Designing a nanobody against the bacterial protein NCTC12388_03338

The target is NCTC12388_03338, a bacterial protein of the UPF0102 family, and the binder is a nanobody of 119 residues. Every structure and binding outcome here is a computational prediction, and none comes from an experiment.

Target sequence: MTQEKGRVAEEKALAYLTKQRLKLVMKNYHCRFGEIDLIMNDSNYLVFIEVRSRASNQFGGGISSVTYTKRQKILKTAGCFLLEHQKYNQFALRFDVVSIDGKSASISWIKDAFGTDY

Starting nanobody: QLQLVESGGGLVQPGGSLRLSCEASGFILSKNLAGWYRQAPGKQRELVAFINSGGNTDYADSVKGRFTISRDNAKNTVYLQMNSLRPEDTAIYYCAAIVRRPGGHSLYWGKGTPVTVSS

In silico complex, binder last:
């Protein structure tokens, strides 16, 4: 995904999730172990969000499109964020995937898409 | 109540070794993500090593080849074997876990165990 197409997808995901009443905490967080596209607050959850953009002829977006290696990088990167922002230590944590179809622009939001036990 | 208790810290000479232990109660370590972090005086906490539920490990570049994370499921304990210790390894070492809970995950920290490497 090009930088411009990735930025567009992330902005669409952010707008969609904001309409769902999530509050932005940080975009494009990076540490030495990886990056997280969006970090948002959903009530008492701190939510780490991977944004995916795919061609409309591809099947199996959502959770199946985020590899084991990518999931492990996201988990490790979330740990970095929590070290830097200890005010979130008491929050419940969630790892979501937002998939955006490149042709139809339809959005698939999968809450709690992966965790520490996969 | 869920908790993590570290032990095994102390004073050691450069080139020496220590083995840190982190015993979990209230949850099963082998089903969750666990790790060791450290905080040197005046510095931010940094990740040292982690082990996931599948047994896969990863390390900070500064400790690769010298430190080994492992787990004893029967004792519900995670270890950090620290070899070839250097003065820059001086820190308070913390055990932490991201634990699967109903409806999400929660972060738990131990109280820390101090390690001092000096002659």
């Amino acid at each position: 995904m090009t930088q411009e197409k990735g930025r567009v997808a992330e902005e669409k995901a952010l707008a969609y999730l904001t309409k769902q009443r999530l509050k932005l905490v940080m975009k494009n967080y990076h540490c030495r172990f990886g990056e997280i596209d969006l970090i948002m607050n959903d009530s008492n959850y701190l939510v780490f969000i991977e944004v995916r953009s795919r061609a409309s002829n591809q099947f199996g977006g959502g959770i199946s499109s985020v590899t084991y290696t990518k999931r492990q990088k996201i988990l490790k990167t979330a740990g970095c964020f929590l070290l830097e922002h200890q005010k979130y230590n008491q929050f419940a944590l969630r790892f979501d995937v937002v998939s955006i179809d490149g042709k139809s622009a339809s959005i698939s939001w999968i809450k709690d898409a992966f965790g520490t036990d996969y | 109540q869920l908790q993590l208790v570290e032990s095994g810290g102390g004073l050691v000479q450069p080139g020496g070794s220590l083995r840190l232990s982190c015993e979990a109660s209230g949850f099963i370590l082998s089903k969750n993500l666990a790790g060791w972090y450290r905080q040197a005086p005046g510095k931010q906490r940094e990740l040292v090593a982690f082990i996931n539920s599948g047994g896969n490990t990863d390390y900070a570049d500064s400790v690769k080849g010298r430190f080994t994370i492992s787990r004893d499921n029967a004792k519900n304990t995670v270890y950090l074997q620290m070899n070839s210790l250097r003065p820059e390894d001086t820190a308070i070492y913390y055990c932490a876990a991201i634990v699967r809970r109903p409806g999400g995950h929660s972060l738990y920290w131990g109280k820390g165990t101090p390690v001092t490497v000096s002659s």

Numbering runs sequentially along each chain and follows no antibody scheme. The target site combines a helical surface (including Y68, Q72, L75, K76, L82 and L83), strand residues (Y45, L93 and F95) and loops that carry R32, F33, D112 and T116. The nanobody meets it with framework residues and its three binding loops, CDR1, CDR2 and CDR3. Each trial edits the working design, meaning the best nanobody so far, and is judged against it.

1. D58R/R100H: predicted binding deteriorates sharply. In the starting design, D58 in CDR2 forms a salt bridge with target K76, and R100 in CDR3 forms one with target D112. The variant cannot be placed reliably on the target. Reversing one charge and largely removing the other probably spoils both pairings, though this trial cannot divide the blame. Neither edit is kept.

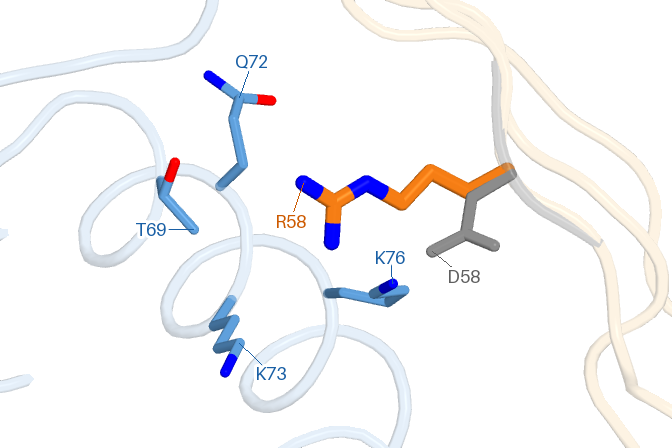
D58R, with the variant laid onto the earlier pose, showing the old side chain in gray, the new in orange, and target T69, Q72, K73 and K76 in blue. Dashes in these pictures mark polar contacts in a single prediction; some don't hold up in repeat predictions, and the text doesn't count them.

2. For R100T, the computed outcome is strongly negative for binding. Threonine is short and neutral, so it cannot reproduce arginine's salt bridge to target D112, and again no dependable binding arrangement emerges. Changing this position alone is enough to unsettle the starting complex, and R100 stays.

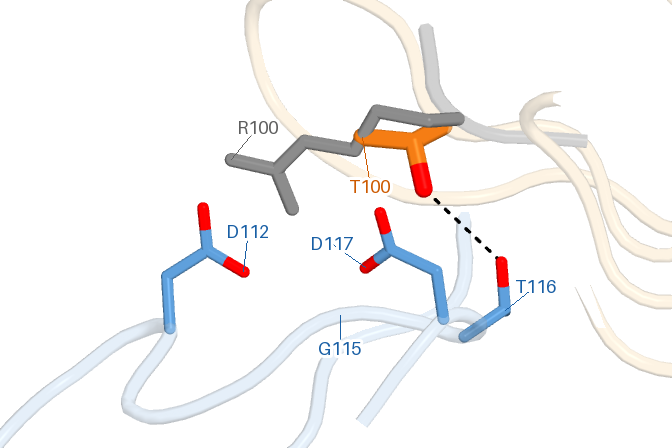
R100T beside target D112, G115, T116 and D117.

3. The predicted effect of N56S/R101I on binding is an improvement. N56 in CDR2 hydrogen-bonds to target Y68, whereas the shorter serine has no lasting contact. Position 101 in CDR3 has none as either arginine or isoleucine. The contacts do not explain the gain, and neither edit can be credited alone. Both enter the working design.

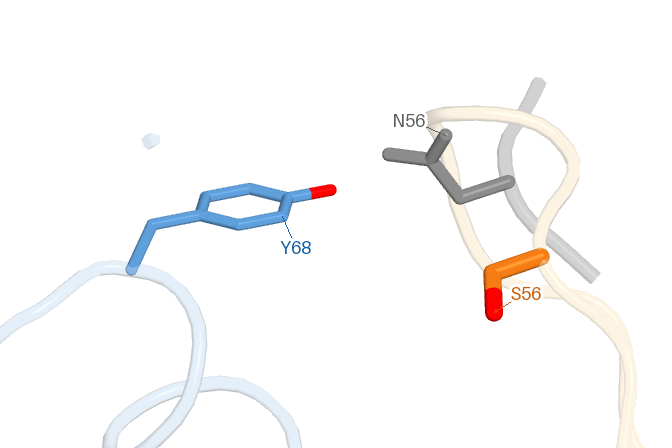
N56S near target Y68.

4. With F50Y, predicted binding improves. This CDR2 residue rests against target F33 and K76 both before and after the edit. Tyrosine keeps the ring and adds a hydroxyl, which may suit the partly polar surroundings of a lysine, although no new hydrogen bond appears at this stage. Y50 is carried forward.

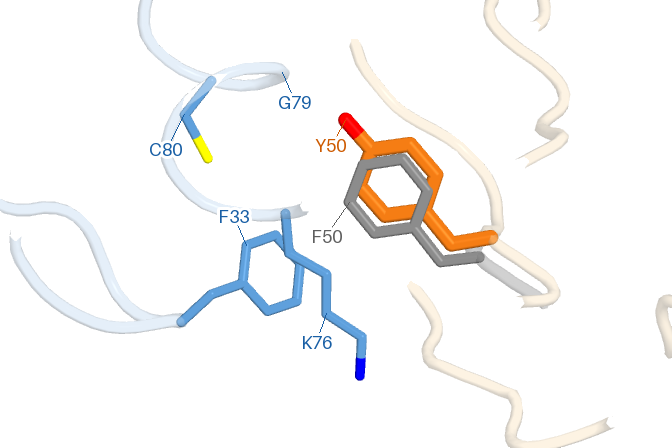
F50Y among target F33, K76, G79 and C80.

5. For K31M, the computed outcome is negative for binding. The backbone of K31 in CDR1 hydrogen-bonds to target T116, while methionine only grazes target T116 and D117. Because the lost bond belongs to the main chain, the side chain may act indirectly, through the loop's position or charge. Binder N52 gains a hydrogen bond to target Y68, but the edit is dropped.

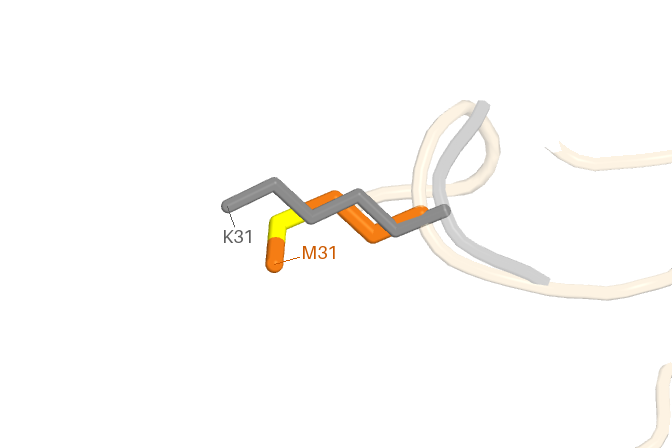
K31M, with no target residue near enough to draw.

6. The predicted effect of K31N on binding is neutral. Asparagine also gives up the backbone bond to target T116 and only brushes T116 and D117. Losing that bond therefore cannot fully explain the methionine result, and a polar side chain may simply sit more comfortably here. The working design keeps K31.

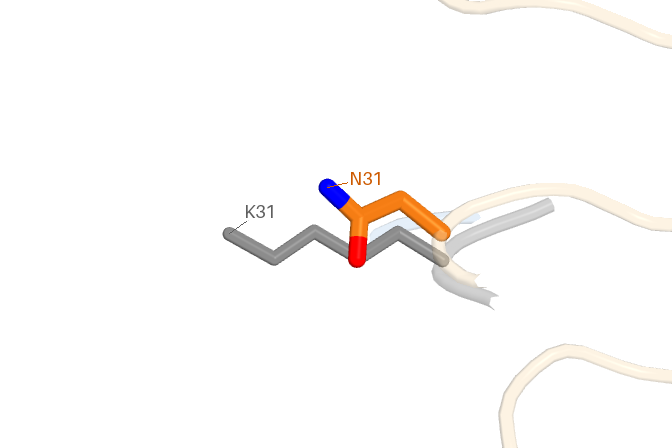
K31N, shown without target residues because none lies close enough.

7. With R100K, predicted binding deteriorates. Lysine preserves the positive charge, yet the salt bridge to target D112 disappears, leaving a glancing contact with target T116. The bridge probably depends on arginine's longer reach and its broad guanidinium group, so matching the charge is not sufficient. R100 remains.

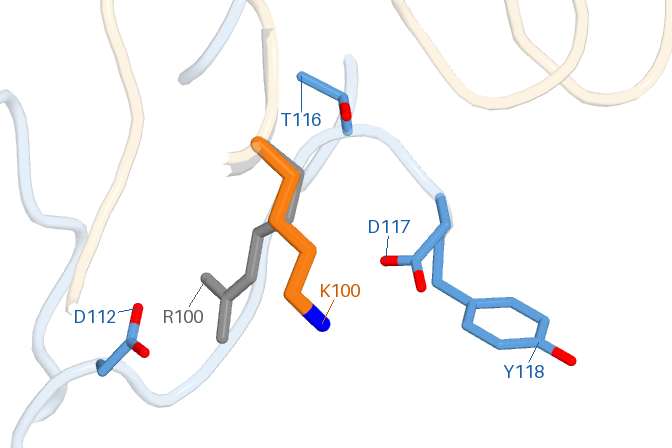
R100K with target D112, T116, D117 and Y118.

8. For Y59E, the computed outcome is a loss in binding. The backbone of Y59 in CDR2 hydrogen-bonds to target R32, but glutamate scarcely meets that residue. An acid placed near an arginine does not necessarily form a salt bridge, since the side chains must also point toward each other. Binder N52 again gains a bond to target Y68 without rescuing the variant, which is set aside.

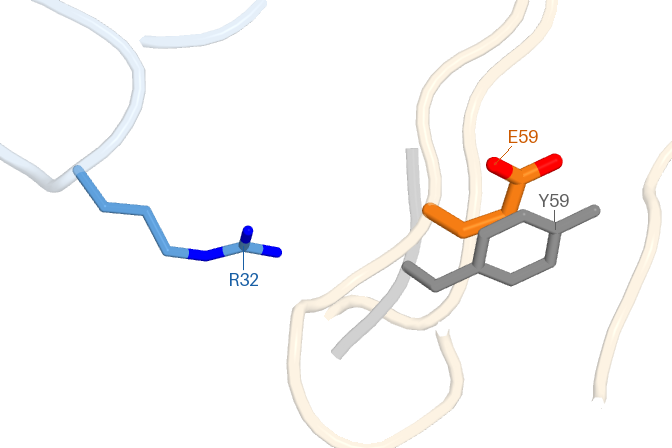
Y59E near target R32.

9. The predicted effect of I98Y/R100H on binding is neutral. In CDR3, I98 lies against target T116. Tyrosine keeps that contact, extends to target L75 and L93, and hydrogen-bonds to the backbone of target L75 and G79. Meanwhile, H100 loses the bridge to target D112 and only skims T116 and D117. Binder H105 trades its bond to the target T116 backbone for one to D112, and binder N52 loses its bond to target Q72. Gains and losses plausibly cancel, but tyrosine is not tested alone. Neither edit is kept.

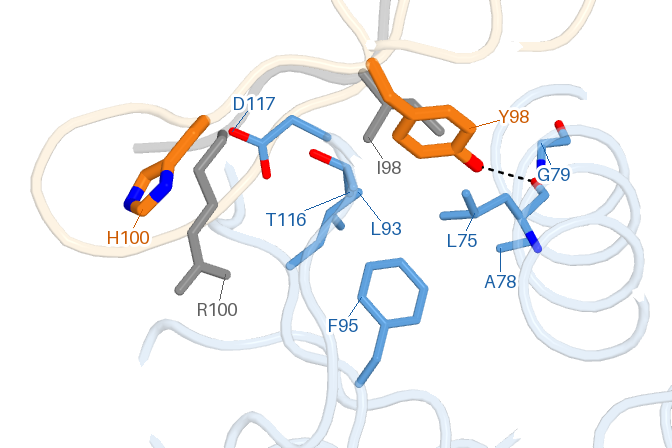
I98Y/R100H among target L75, A78, G79, L93, F95, T116 and D117.

10. With I98L/G103V, predicted binding deteriorates. Leucine retains the contact with target T116 and adds target F95. Valine, also in CDR3, keeps glycine's backbone bond to target Y45 and now leans on that residue. Binder N52 gains a bond to target Y68, and binder W109 gains contact with target L83. These additions do not explain the loss. A branched residue might strain a loop built around glycine, but the edits are not separated, and both are discarded.

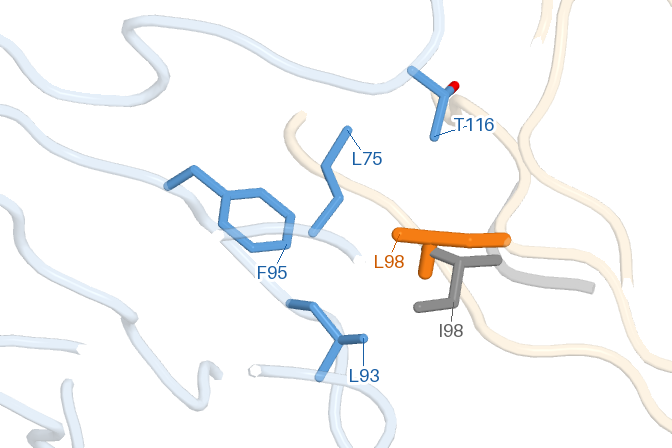
I98L with target L75, L93, F95 and T116.

11. For D58M/I98T, the computed outcome is strongly negative for binding. In the working design, D58 forms salt bridges with target R32 and K76 and touches F33, while I98 meets target T116. The variant has no trustworthy placement. Methionine removes the charge and threonine offers less hydrophobic surface, so either could contribute. As in trial 1, a large loss accompanies replacement of D58 alongside another edit. Both original residues stay.

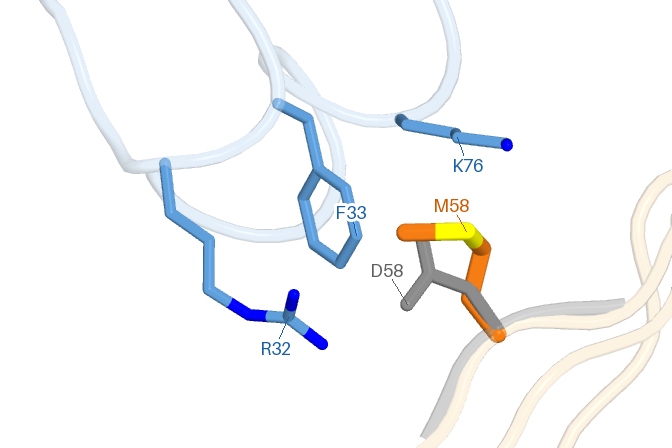
D58M, with the variant laid onto the earlier pose, beside target R32, F33 and K76.

12. The predicted effect of K31S/P102L on binding is a reduction. Serine preserves the backbone bond from position 31 to target T116, and position 102 in CDR3 has no persistent target contact before or after. The contacts leave the result unexplained. Proline may help hold the loop's shape, though serine's role cannot be excluded. The pair is dropped.

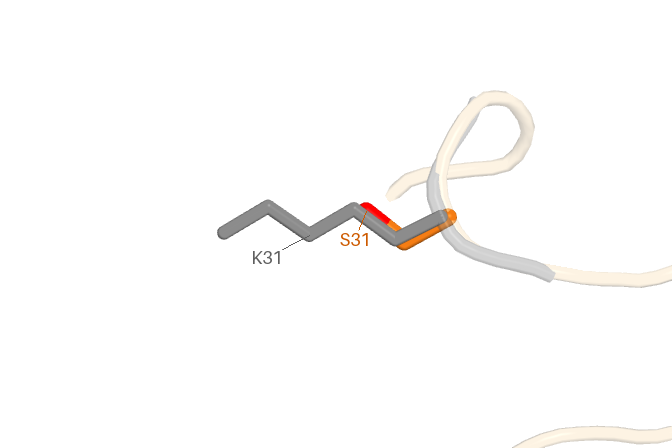
K31S, with no target residue within drawing distance.

13. With H105W, predicted binding deteriorates sharply. H105 in CDR3 nestles among target L93, F95, G115 and T116, pairs its backbone with that of L93, and hydrogen-bonds to the T116 backbone. Tryptophan keeps the same neighbours and backbone pairing but loses the T116 bond, and the nanobody shifts. Binder N32 loses its bond to target T116, while binder L33 and Y50 come away from target L75 and F33, respectively. The larger ring probably fits only by displacing the rest of the interface. H105 is retained.

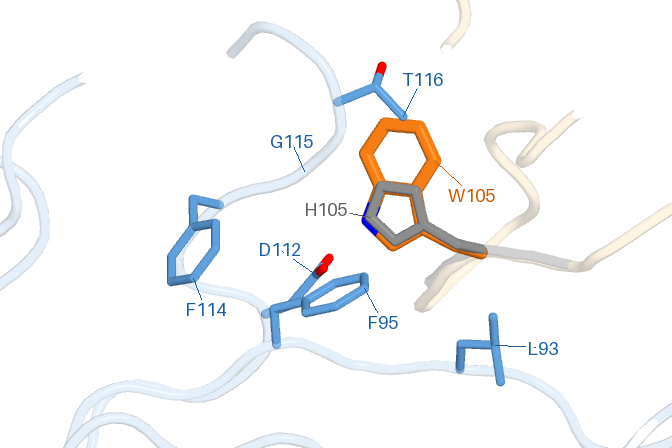
H105W among target L93, F95, D112, F114, G115 and T116.

14. For L107A, the computed outcome is positive for binding. L107 in CDR3 presses against target L82, whereas alanine makes only faint contact with target L82, N89 and L93. The gains appear in the nanobody's framework, where R45 now contacts and hydrogen-bonds to target Q86, and L47 reaches target L83. Trimming the side chain may let the framework settle closer to the helix. A107 joins the working design.

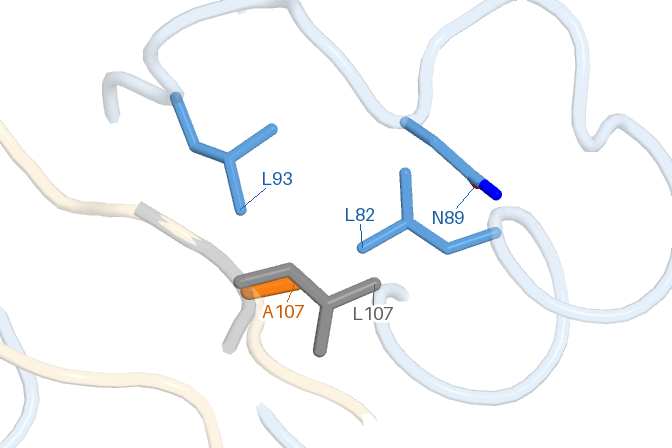
L107A beside target L82, N89 and L93.

15. The predicted effect of Y50V on binding is an improvement. By now, Y50 both rests against target K76 and hydrogen-bonds to its backbone. Valine keeps only the packing, so the contacts offer no clear reason for the gain. Neither ring nor hydroxyl appears necessary in this setting, and what phenylalanine, tyrosine and valine share is a nonpolar surface against K76. V50 is carried forward.

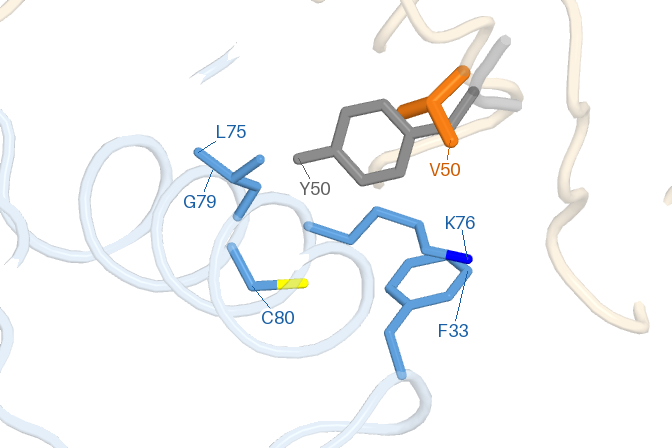
Y50V with target F33, L75, K76, G79 and C80.

16. With Y59W, predicted binding holds steady. In the current complex, Y59 only grazes target R32 and F33, while tryptophan makes a backbone hydrogen bond to R32. That bond brings no evident advantage, although the position seems to tolerate another aromatic residue better than it does glutamate. Y59 stays.

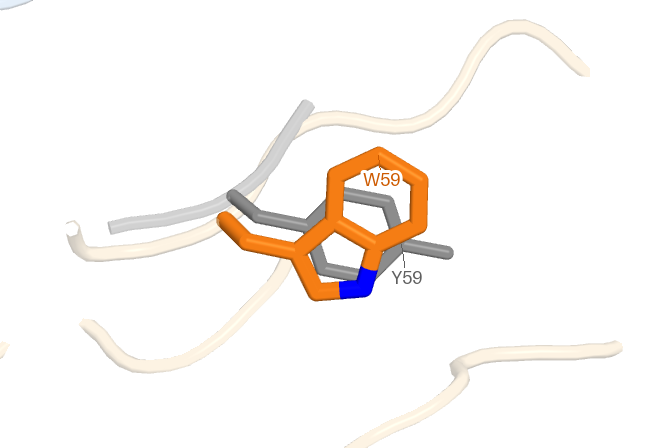
Y59W, with no target residue close enough to show.

The best design overall comes from trial 15. It carries F50V/N56S/R101I/L107A relative to the start, with position 50 passing through tyrosine on the way. Its predicted binding is far better than that of the starting nanobody, and its interface is modelled with confidence.

Final nanobody: QLQLVESGGGLVQPGGSLRLSCEASGFILSKNLAGWYRQAPGKQRELVAVINSGGSTDYADSVKGRFTISRDNAKNTVYLQMNSLRPEDTAIYYCAAIVRIPGGHSAYWGKGTPVTVSS

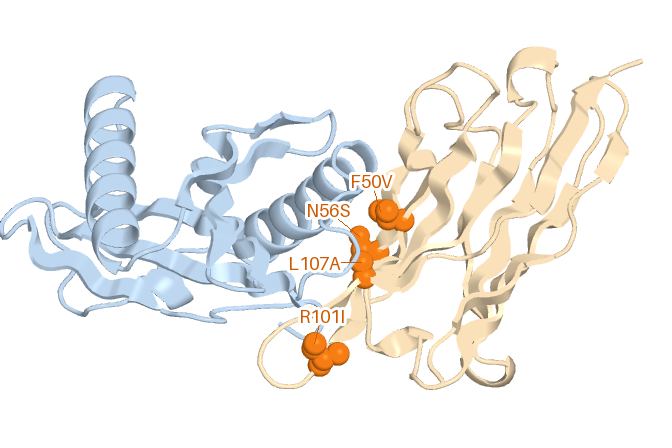
The whole final complex, with the target in pale blue, the binder in pale orange, and side chains that differ from the start as orange spheres.

The predictions favor a binder that meets this target's charges with well-placed partners: acidic D58 and D61 for target K76 and R32, and arginine at 100 for target D112. In CDR3, they favor histidine at 105, which fits among target L93, F95, G115 and T116 while hydrogen-bonding to the target backbone. The best design also retains I98 against target T116 and G103 bonded to target Y45.

Hydrophobic binder residues L33, Y37, L47 and W109 cover target L75, L82, L83 and F33. Polar binder residues supply hydrogen bonds: N32 and S53 to target T116, N52 to target Y68 and Q72, and R45 to target Q86. Compact nonpolar side chains are favored at binder positions 50 and 107, while S56 and I101 are supported only as a pair.

The predictions argue against tryptophan at binder position 105, methionine at 31, glutamate at 59, and replacing R100 without compensating contacts. They also suggest caution in changing D58, P102 or G103, although that evidence comes from paired edits. Added contacts alone are a poor guide here, so each edit is best judged by its modelled effect on the whole interface.